A binder for this site on an archaeal phosphoribosyl-ATP pyrophosphatase had to satisfy several kinds of chemistry at once. Acidic side chains lined one stretch of helical surface, aliphatic and aromatic groups formed a nonpolar patch beside it, and a neighbouring loop offered exposed backbone for hydrogen bonding. All structures described here, and every gain, loss or lack of change in binding, are computational estimates rather than measurements.

The target sequence was: MRTDVSIIREVYDVIEDRKKNPKKGSYVCSLLSDANGRILKKIEEESGELIMAAKSGDRKDIIHESADLIFHTLVVLAANDIPLEDVLNELKSRRDYNCRRKE

The starting design, a 91-residue minibinder, was: SRADAERLVRILRRILANAAEEDPFEVLHKLLEVLEEAEKRGVLSPKQARRIKSDVNLLNFWVGSPEMSDEEALRSIEELIRAIIEVFRRN

The two are predicted to dock like this:
């Protein structure tokens, strides 16, 4: 079975649910309660680790660090009340611009 | 040290044996405590500790979601504990 991008929406929806329905012991809730403190530190760390993984060419590390960075980016969006669709629409608008034919 | 690794493996085996009877969030919290101690004692490198803590936190995220049943959560937690034990034994 081929994995599609719907998992990103699923992850975001769970983050939003945790924001609305906090759970004791939840990692995401702990990040949301300390908004922009710990999550920004995580973004810095994951970005640095992805850079190092890419330099080394370690496929497993690149996959793991990419997943971690994507996950924590989604937490940033939720913490700042930014709908996932706003980011997706931003990427879509760039496609329309880049699809221009040379005339 | 080797002695530190063996002690922490015994703690992990006790957590594994009791996992089915505990709140999954409490089990995952105990794992984070073990991982922090393992890093402090040099049983895990900082990179290893960070990677495994990320795995624990990602599982923490899925636990309690509609996407993961209680039985899937327990199975996943047990598999994670076993994987951690193997890392400690190799180091």
């Amino acid at each position: 079975m081929r994995t599609d991008v719907s998992i990103i929406r699923e992850v975001y929806d769970v983050i939003e649910d945790r924001k609305k329905n906090p759970k004791k012991g939840s990692y995401v809730c702990s990040l949301l309660s300390d908004a922009n403190g710990r999550i920004l530190k995580k973004i810095e760390e994951e970005s640095g680790e992805l850079i190092m993984a890419a330099k080394s060419g370690d496929r497993k590390d690149i996959i793991h660090e990419s997943a971690d960075l994507i996950f924590h980016t989604l937490v940033v969006l939720a913490a700042n009340d930014i709908p996932l669709e706003d980011v997706l629409n931003e990427l879509k608008s760039r496609r329309d611009y880049n699809c221009r034919r040379k005339e | 040290s080797r002695a530190d690794a063996e002690r922490l493996v015994r703690i992990l085996r006790r957590i594994l044996a009791n996992a089915a009877e505990e709140d999954p969030f409490e089990v995952l919290h105990k794992l984070l405590e073990v991982l922090e101690e393992a890093e402090k004692r040099g049983v895990l490198s900082p990179k290893q500790a960070r990677r495994i803590k990320s795995d624990v936190n990602l599982l923490n995220f899925w636990v309690g979601s509609p996407e993961m049943s209680d039985e899937e959560a327990l199975r996943s937690i047990e598999e994670l504990i076993r994987a951690i034990i193997e890392v400690f034994r190799r180091n």

The binder presented mainly its third helix and the loop that followed it. Its K47, R50 and R51 faced the target's acidic residues, its F61 and W62 lay against the nonpolar patch, and its F25 and N60 met the target loop. Each mutant carried a single swap and was compared with the parent sequence, meaning the best design found up to that point.

## Mutant 1: E67->Y

Bearing the E67->Y swap, the binder was predicted to bind the target more strongly. In the binder's loop, E67 had placed a negative charge close to the target's E10. Tyrosine was neutral and lay against both E10 and V14 of the target. Relief of the repulsion between carboxylates was the likeliest source of the gain. This mutant became the parent sequence.

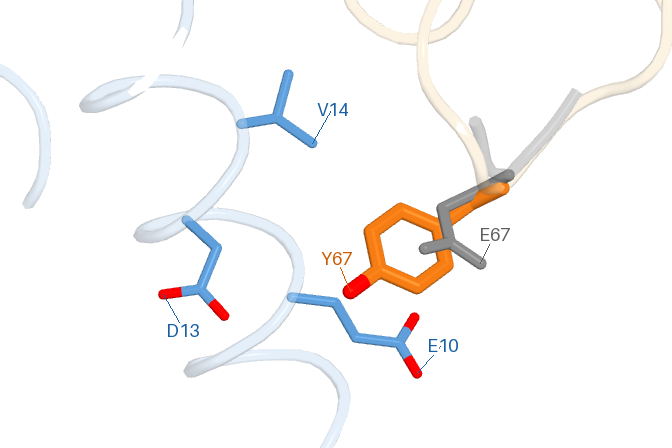
The E67->Y swap beside target E10, D13 and V14, with the old side chain in gray, the new one in orange and target residues in blue. Throughout, dashed lines are the polar contacts of just the one model drawn; some don't hold up in repeat predictions, and the text doesn't count them.

## Mutant 2: K47->R

Predicted binding after K47->R was about the same. On the third helix, lysine had formed a salt bridge with target D61. Arginine kept it and also reached target E49, while binder D55 gained a hydrogen bond to target H64. Exposed ion pairs must compete with water, which may explain why the additions brought no clear benefit. The parent sequence kept K47.

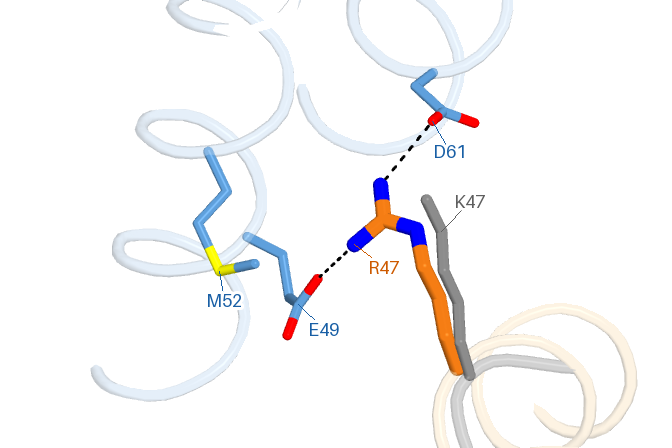
The K47->R swap with target E49, M52 and D61.

## Mutant 3: L58->V

The binder with L58->V was a weaker predicted hit than the parent sequence. Leucine had extended from the third helix to the ring of target F71, whereas the shorter valine made no lasting contact with the target. Binder W62 picked up target V14, but this did not compensate. Position 58 appeared to need enough length to reach the ring, and leucine was retained.

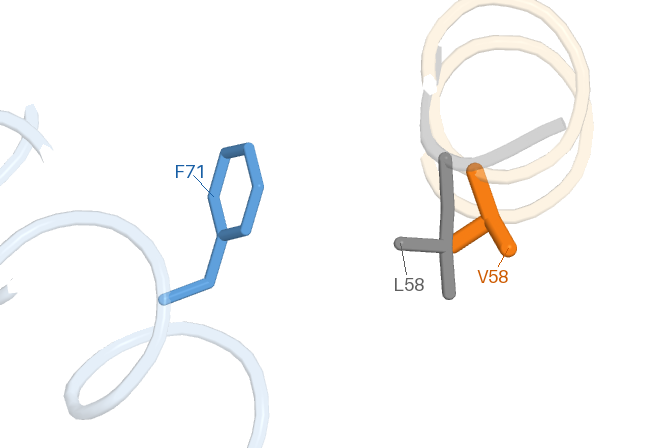
The L58->V swap with target F71.

## Mutant 4: N60->Q

Against the target, the N60->Q form was predicted to perform worse than the parent sequence. From the third helix, asparagine had hydrogen-bonded to the backbone of target G25 and Y27 while resting against S26 and Y27. Glutamine only grazed these residues and R18, and the backbone hydrogen bond from binder G64 to target K23 disappeared too.

New contacts from binder W62 to target V14 and from binder Y67 to target D13 did not make up the loss. Backbone partners have little freedom to move, so one extra methylene probably put the amide out of register. N60 stayed.

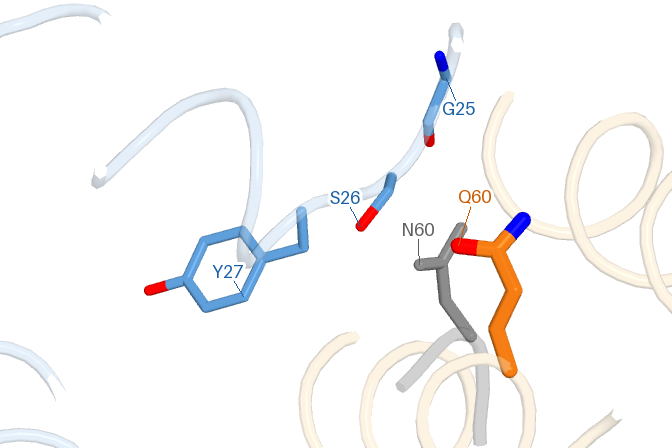
The N60->Q swap with target G25, S26 and Y27.

## Mutant 5: F61->Y

With the F61->Y swap, the binder was predicted to bind far less strongly. Phenylalanine, near the end of the third helix, had sat among target V11, V14, I15, V28 and F71, with its backbone hydrogen-bonded to target R18. The mutant could not be placed reliably on the target, so its contacts were unknown. A plausible explanation was that this nonpolar pocket had neither room nor a partner for the added hydroxyl. The swap was discarded.

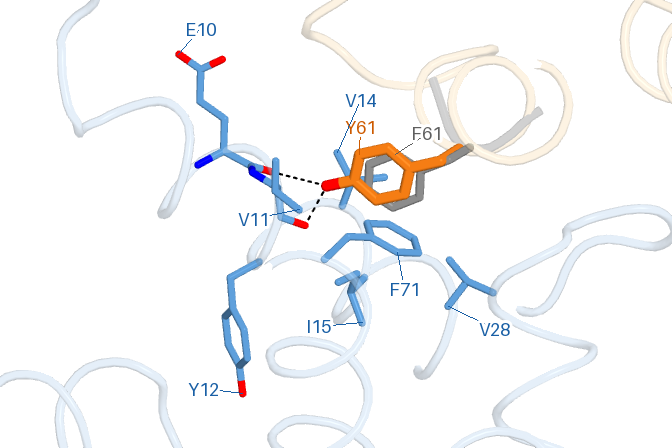
The F61->Y swap with target residues including V11, V14, I15, V28 and F71.

## Mutant 6: N60->L

Computed binding after N60->L was much weaker, and no trustworthy bound arrangement emerged. Leucine resembles asparagine in shape, but its side chain could not supply the hydrogen bonds to the backbone of target G25 and Y27. Together with the glutamine mutant, this suggested that the loop required both a polar group and the proper reach. The parent sequence was unchanged.

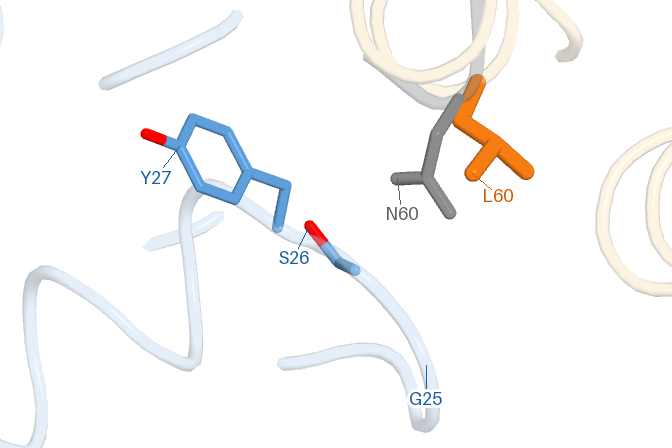
The N60->L swap with target G25, S26 and Y27.

## Mutant 7: W62->Y

The W62->Y binder was a weaker hit than the parent sequence in the prediction. At the end of the third helix, tryptophan had covered target I7 and V11. Tyrosine merely brushed these residues, along with E10 and R18, and the backbone bond between binder G64 and target K23 was lost. The broad indole probably covered this surface in a way the smaller, more polar phenol could not. W62 was kept.

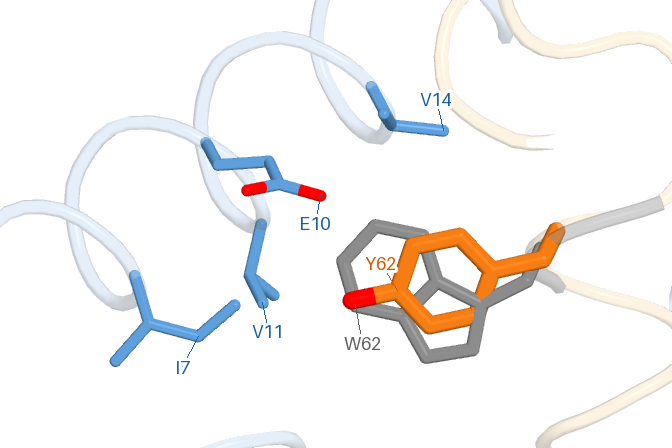
The W62->Y swap with target I7, E10, V11 and V14.

## Mutant 8: Y67->G

Against the target, the Y67->G form was computed to perform on a par with the parent sequence. Glycine gave up the ring's contact with target V14 and was left only skimming E10. Since removing the whole side chain cost so little, the earlier gain at this position had probably come from losing the glutamate more than from adding the ring. With no advantage to glycine, Y67 remained.

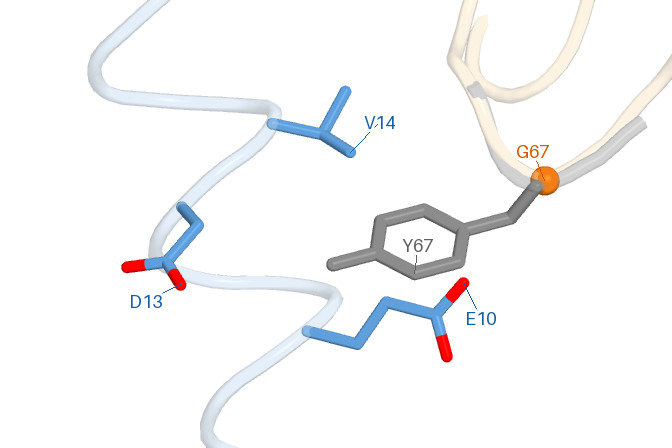
The Y67->G swap with target E10, D13 and V14.

## Mutant 9: L58->M

Carrying L58->M, the binder was expected to bind the target more strongly. Methionine met target F71 just as leucine had, so the contacts alone did not explain the improvement. Its longer, unbranched chain may have settled more comfortably against the ring, an interpretation consistent with the loss seen for the short, branched valine. The swap joined Y67 in the new parent sequence.

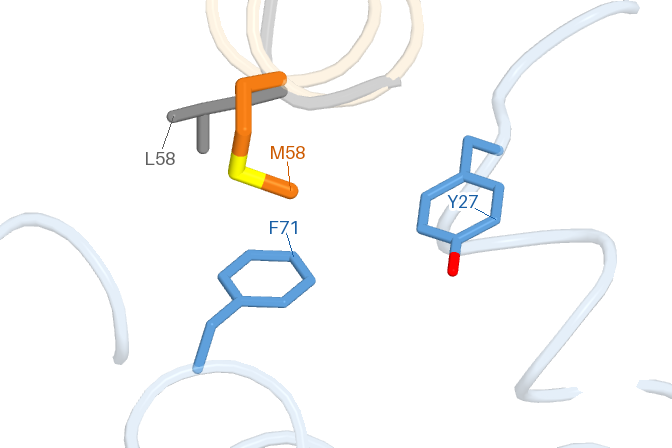
The L58->M swap with target Y27 and F71.

## Mutant 10: F61->V

Modelled binding after F61->V was stronger. Valine preserved the backbone hydrogen bond to target R18 and the contact with F71, but relinquished target V11, V14, I15 and V28. Meanwhile, the binder's neighbouring W62 gained contact with target E10 and V14.

Phenylalanine may have been a tight fit, and a smaller nonpolar group may have let the end of the helix seat better. That would also account for the poor tolerance of the still larger tyrosine. The contact between W62 and V14 was not a sufficient explanation, since it had also appeared in weaker mutants. V61 was carried forward with M58 and Y67.

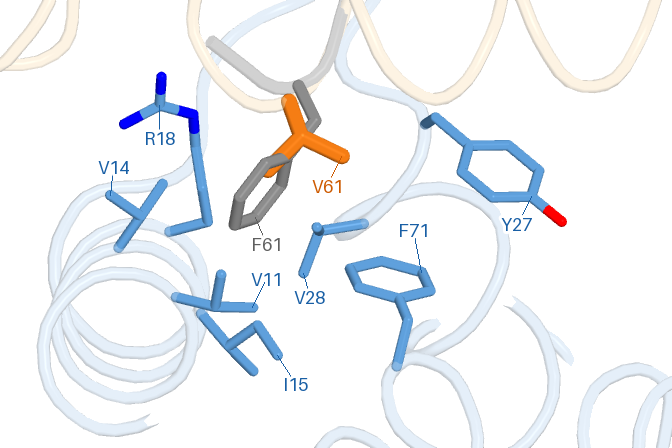
The F61->V swap with target V11, V14, I15, R18, Y27, V28 and F71.

## Mutant 11: S54->R

The binder with S54->R was predicted to be a weaker hit than the parent sequence. Serine, midway along the third helix, had hydrogen-bonded to target D68. Arginine formed salt bridges with target E65 and D68 and pressed against H64 and D68, while binder R51 lost its own contact with H64. The bulky side chain may have crowded its neighbour, at a cost greater than the ion pairs repaid. S54 was retained.

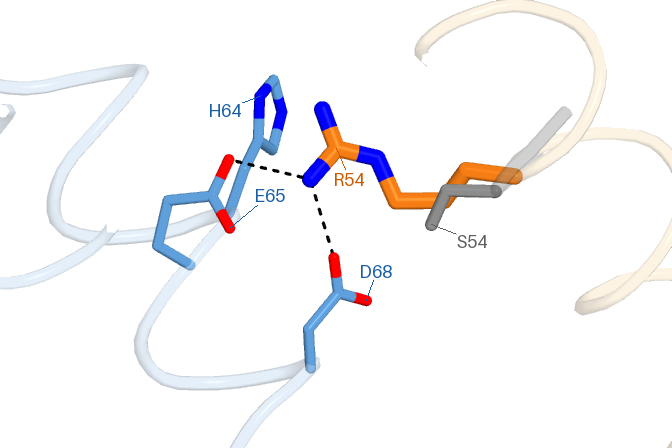
The S54->R swap with target H64, E65 and D68.

## Mutant 12: F25->H

Against the target, the F25->H form was expected to fare worse than the parent sequence. Projecting from the binder's second helix, phenylalanine had lain across target K23, G25 and S26. Histidine touched only G25. Its smaller, more polar ring probably made a poorer cover for the loop, and the swap was not adopted.

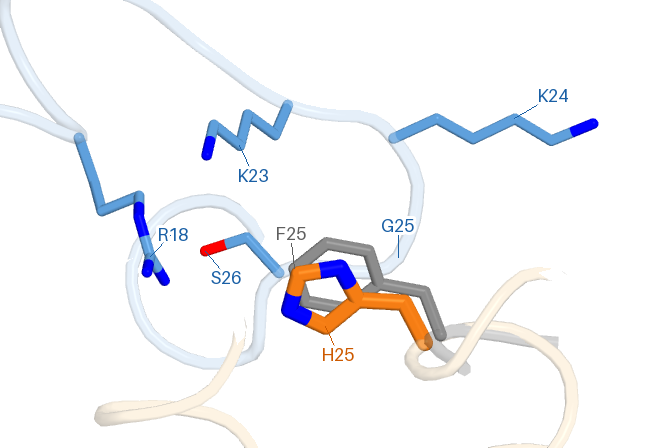
The F25->H swap with target R18 and the loop from K23 to S26.

## Mutant 13: K47->R

Bearing K47->R, now in the background containing M58 and V61, the binder had essentially unchanged predicted binding strength. Arginine again added a salt bridge with target E49 to the one that lysine had made with D61. Either basic residue seemed adequate here, and lysine stayed.

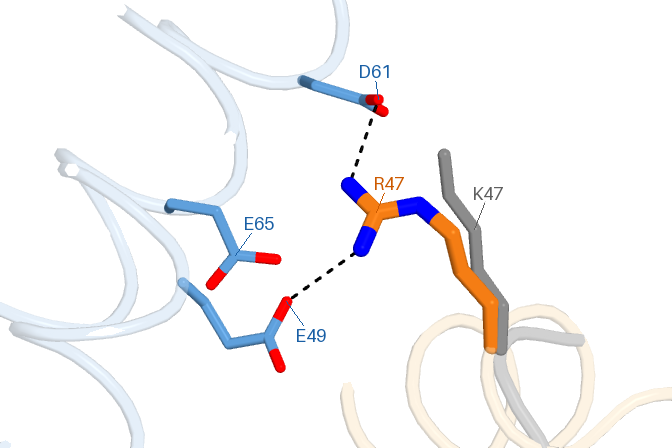
The K47->R swap with target E49, D61 and E65.

## Mutant 14: A5->K

Binding after A5->K was computed to be about the same. This position lay on the binder's first helix, away from the interface, and neither side chain engaged the target. A positive charge so far from the acidic surface apparently had little influence. The parent sequence kept alanine.

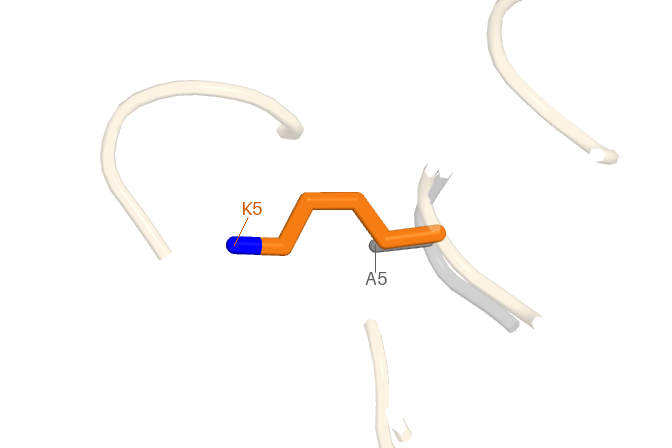
The A5->K swap, with no target residue near enough to be drawn.

## Mutant 15: F25->A

The F25->A binder was a weaker modelled hit than the parent sequence. A methyl group could not span the distance to target K23, G25 and S26, and the contacts of the ring vanished. Alanine suits helices well, so the lost surface was the more likely cause of the decline. F25 was kept.

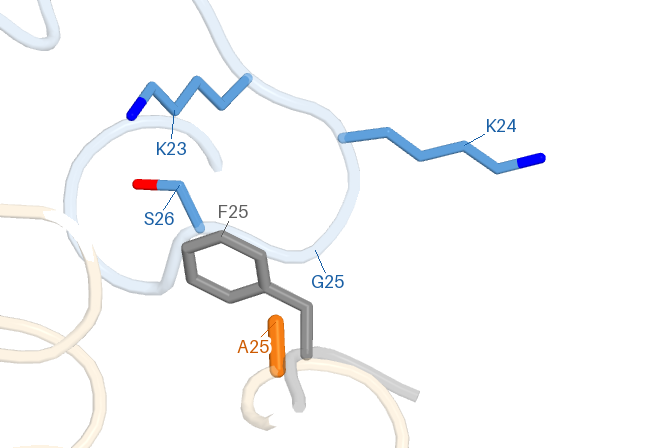
The F25->A swap with target K23, K24, G25 and S26.

## Mutant 16: F25->N

Against the target, the F25->N form performed worse than the parent sequence in the prediction. Asparagine made no persistent contact with the loop that phenylalanine had covered. In addition, binder N60 lost contact with target S26, and binder G64 lost its backbone bond to target K23. As with histidine and alanine, the result pointed to a need for a large nonpolar face, which may also have steadied nearby interactions. The swap was discarded.

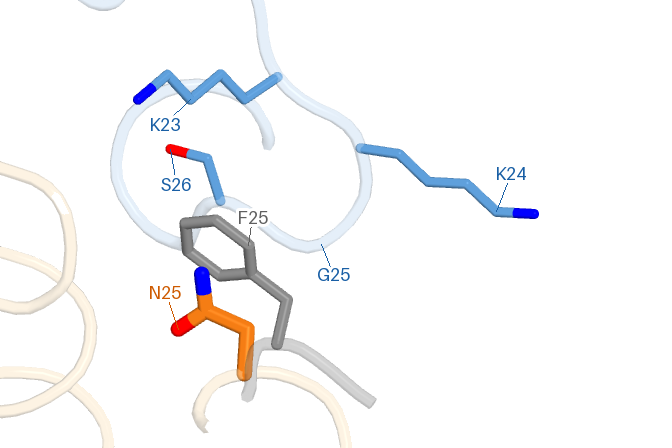
The F25->N swap with target K23, K24, G25 and S26.

## Mutant 17: V61->A

With V61->A, the binder was predicted to bind the target less strongly. Alanine retained valine's backbone bond to target R18 and its contact with F71. Nearby, binder M58 exchanged target Y27 for D68, binder F25 reached target R18, and the backbone of binder N60 gained a hydrogen bond to R18. These shifts did not plainly explain the loss, but alanine may have left the pocket underfilled. Valine remained.

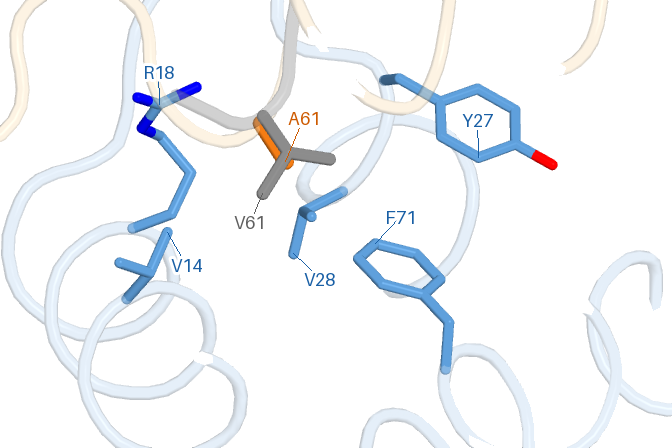
The V61->A swap with target V14, R18, Y27, V28 and F71.

## The resulting design

The best design overall was mutant 10, which combined E67->Y, L58->M and F61->V. It was predicted to bind far better than the starting design, and its interface was modelled with confidence.

Its sequence was: SRADAERLVRILRRILANAAEEDPFEVLHKLLEVLEEAEKRGVLSPKQARRIKSDVNMLNVWVGSPYMSDEEALRSIEELIRAIIEVFRRN

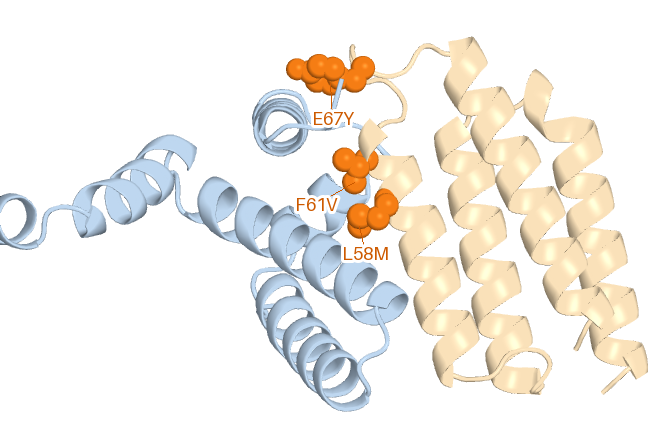
The whole final complex, with the target in pale blue, the binder in pale orange and the side chains that differ from the start as orange spheres.

## What the target asked of a binder

At the nonpolar patch, the predictions favored carefully sized side chains. Binder position 58 did best with methionine, which lay against target Y27 and F71 in the final model. Position 61 preferred valine to both the smaller alanine and the larger phenylalanine, and tolerated tyrosine very poorly. Position 62 favored tryptophan, spread over target I7, E10, V11 and V14.

At the target loop, the predictions favored asparagine at binder position 60, whose short amide reached the backbone of G25 and Y27, and phenylalanine at position 25 over smaller or more polar residues. Backbone hydrogen bonds from binder V61 and V63 to target R18, and from binder G64 to target K23, completed this region.

Along the acidic surface, binder K47, R50 and R51 supplied salt bridges, although R50 and R51 were never varied. Further ion pairs brought no predicted gain: arginine was merely equivalent at position 47 and inferior to the small, hydrogen-bonding serine at position 54. At position 67, either tyrosine or glycine served, and the feature to avoid appeared to be a negative charge beside target E10.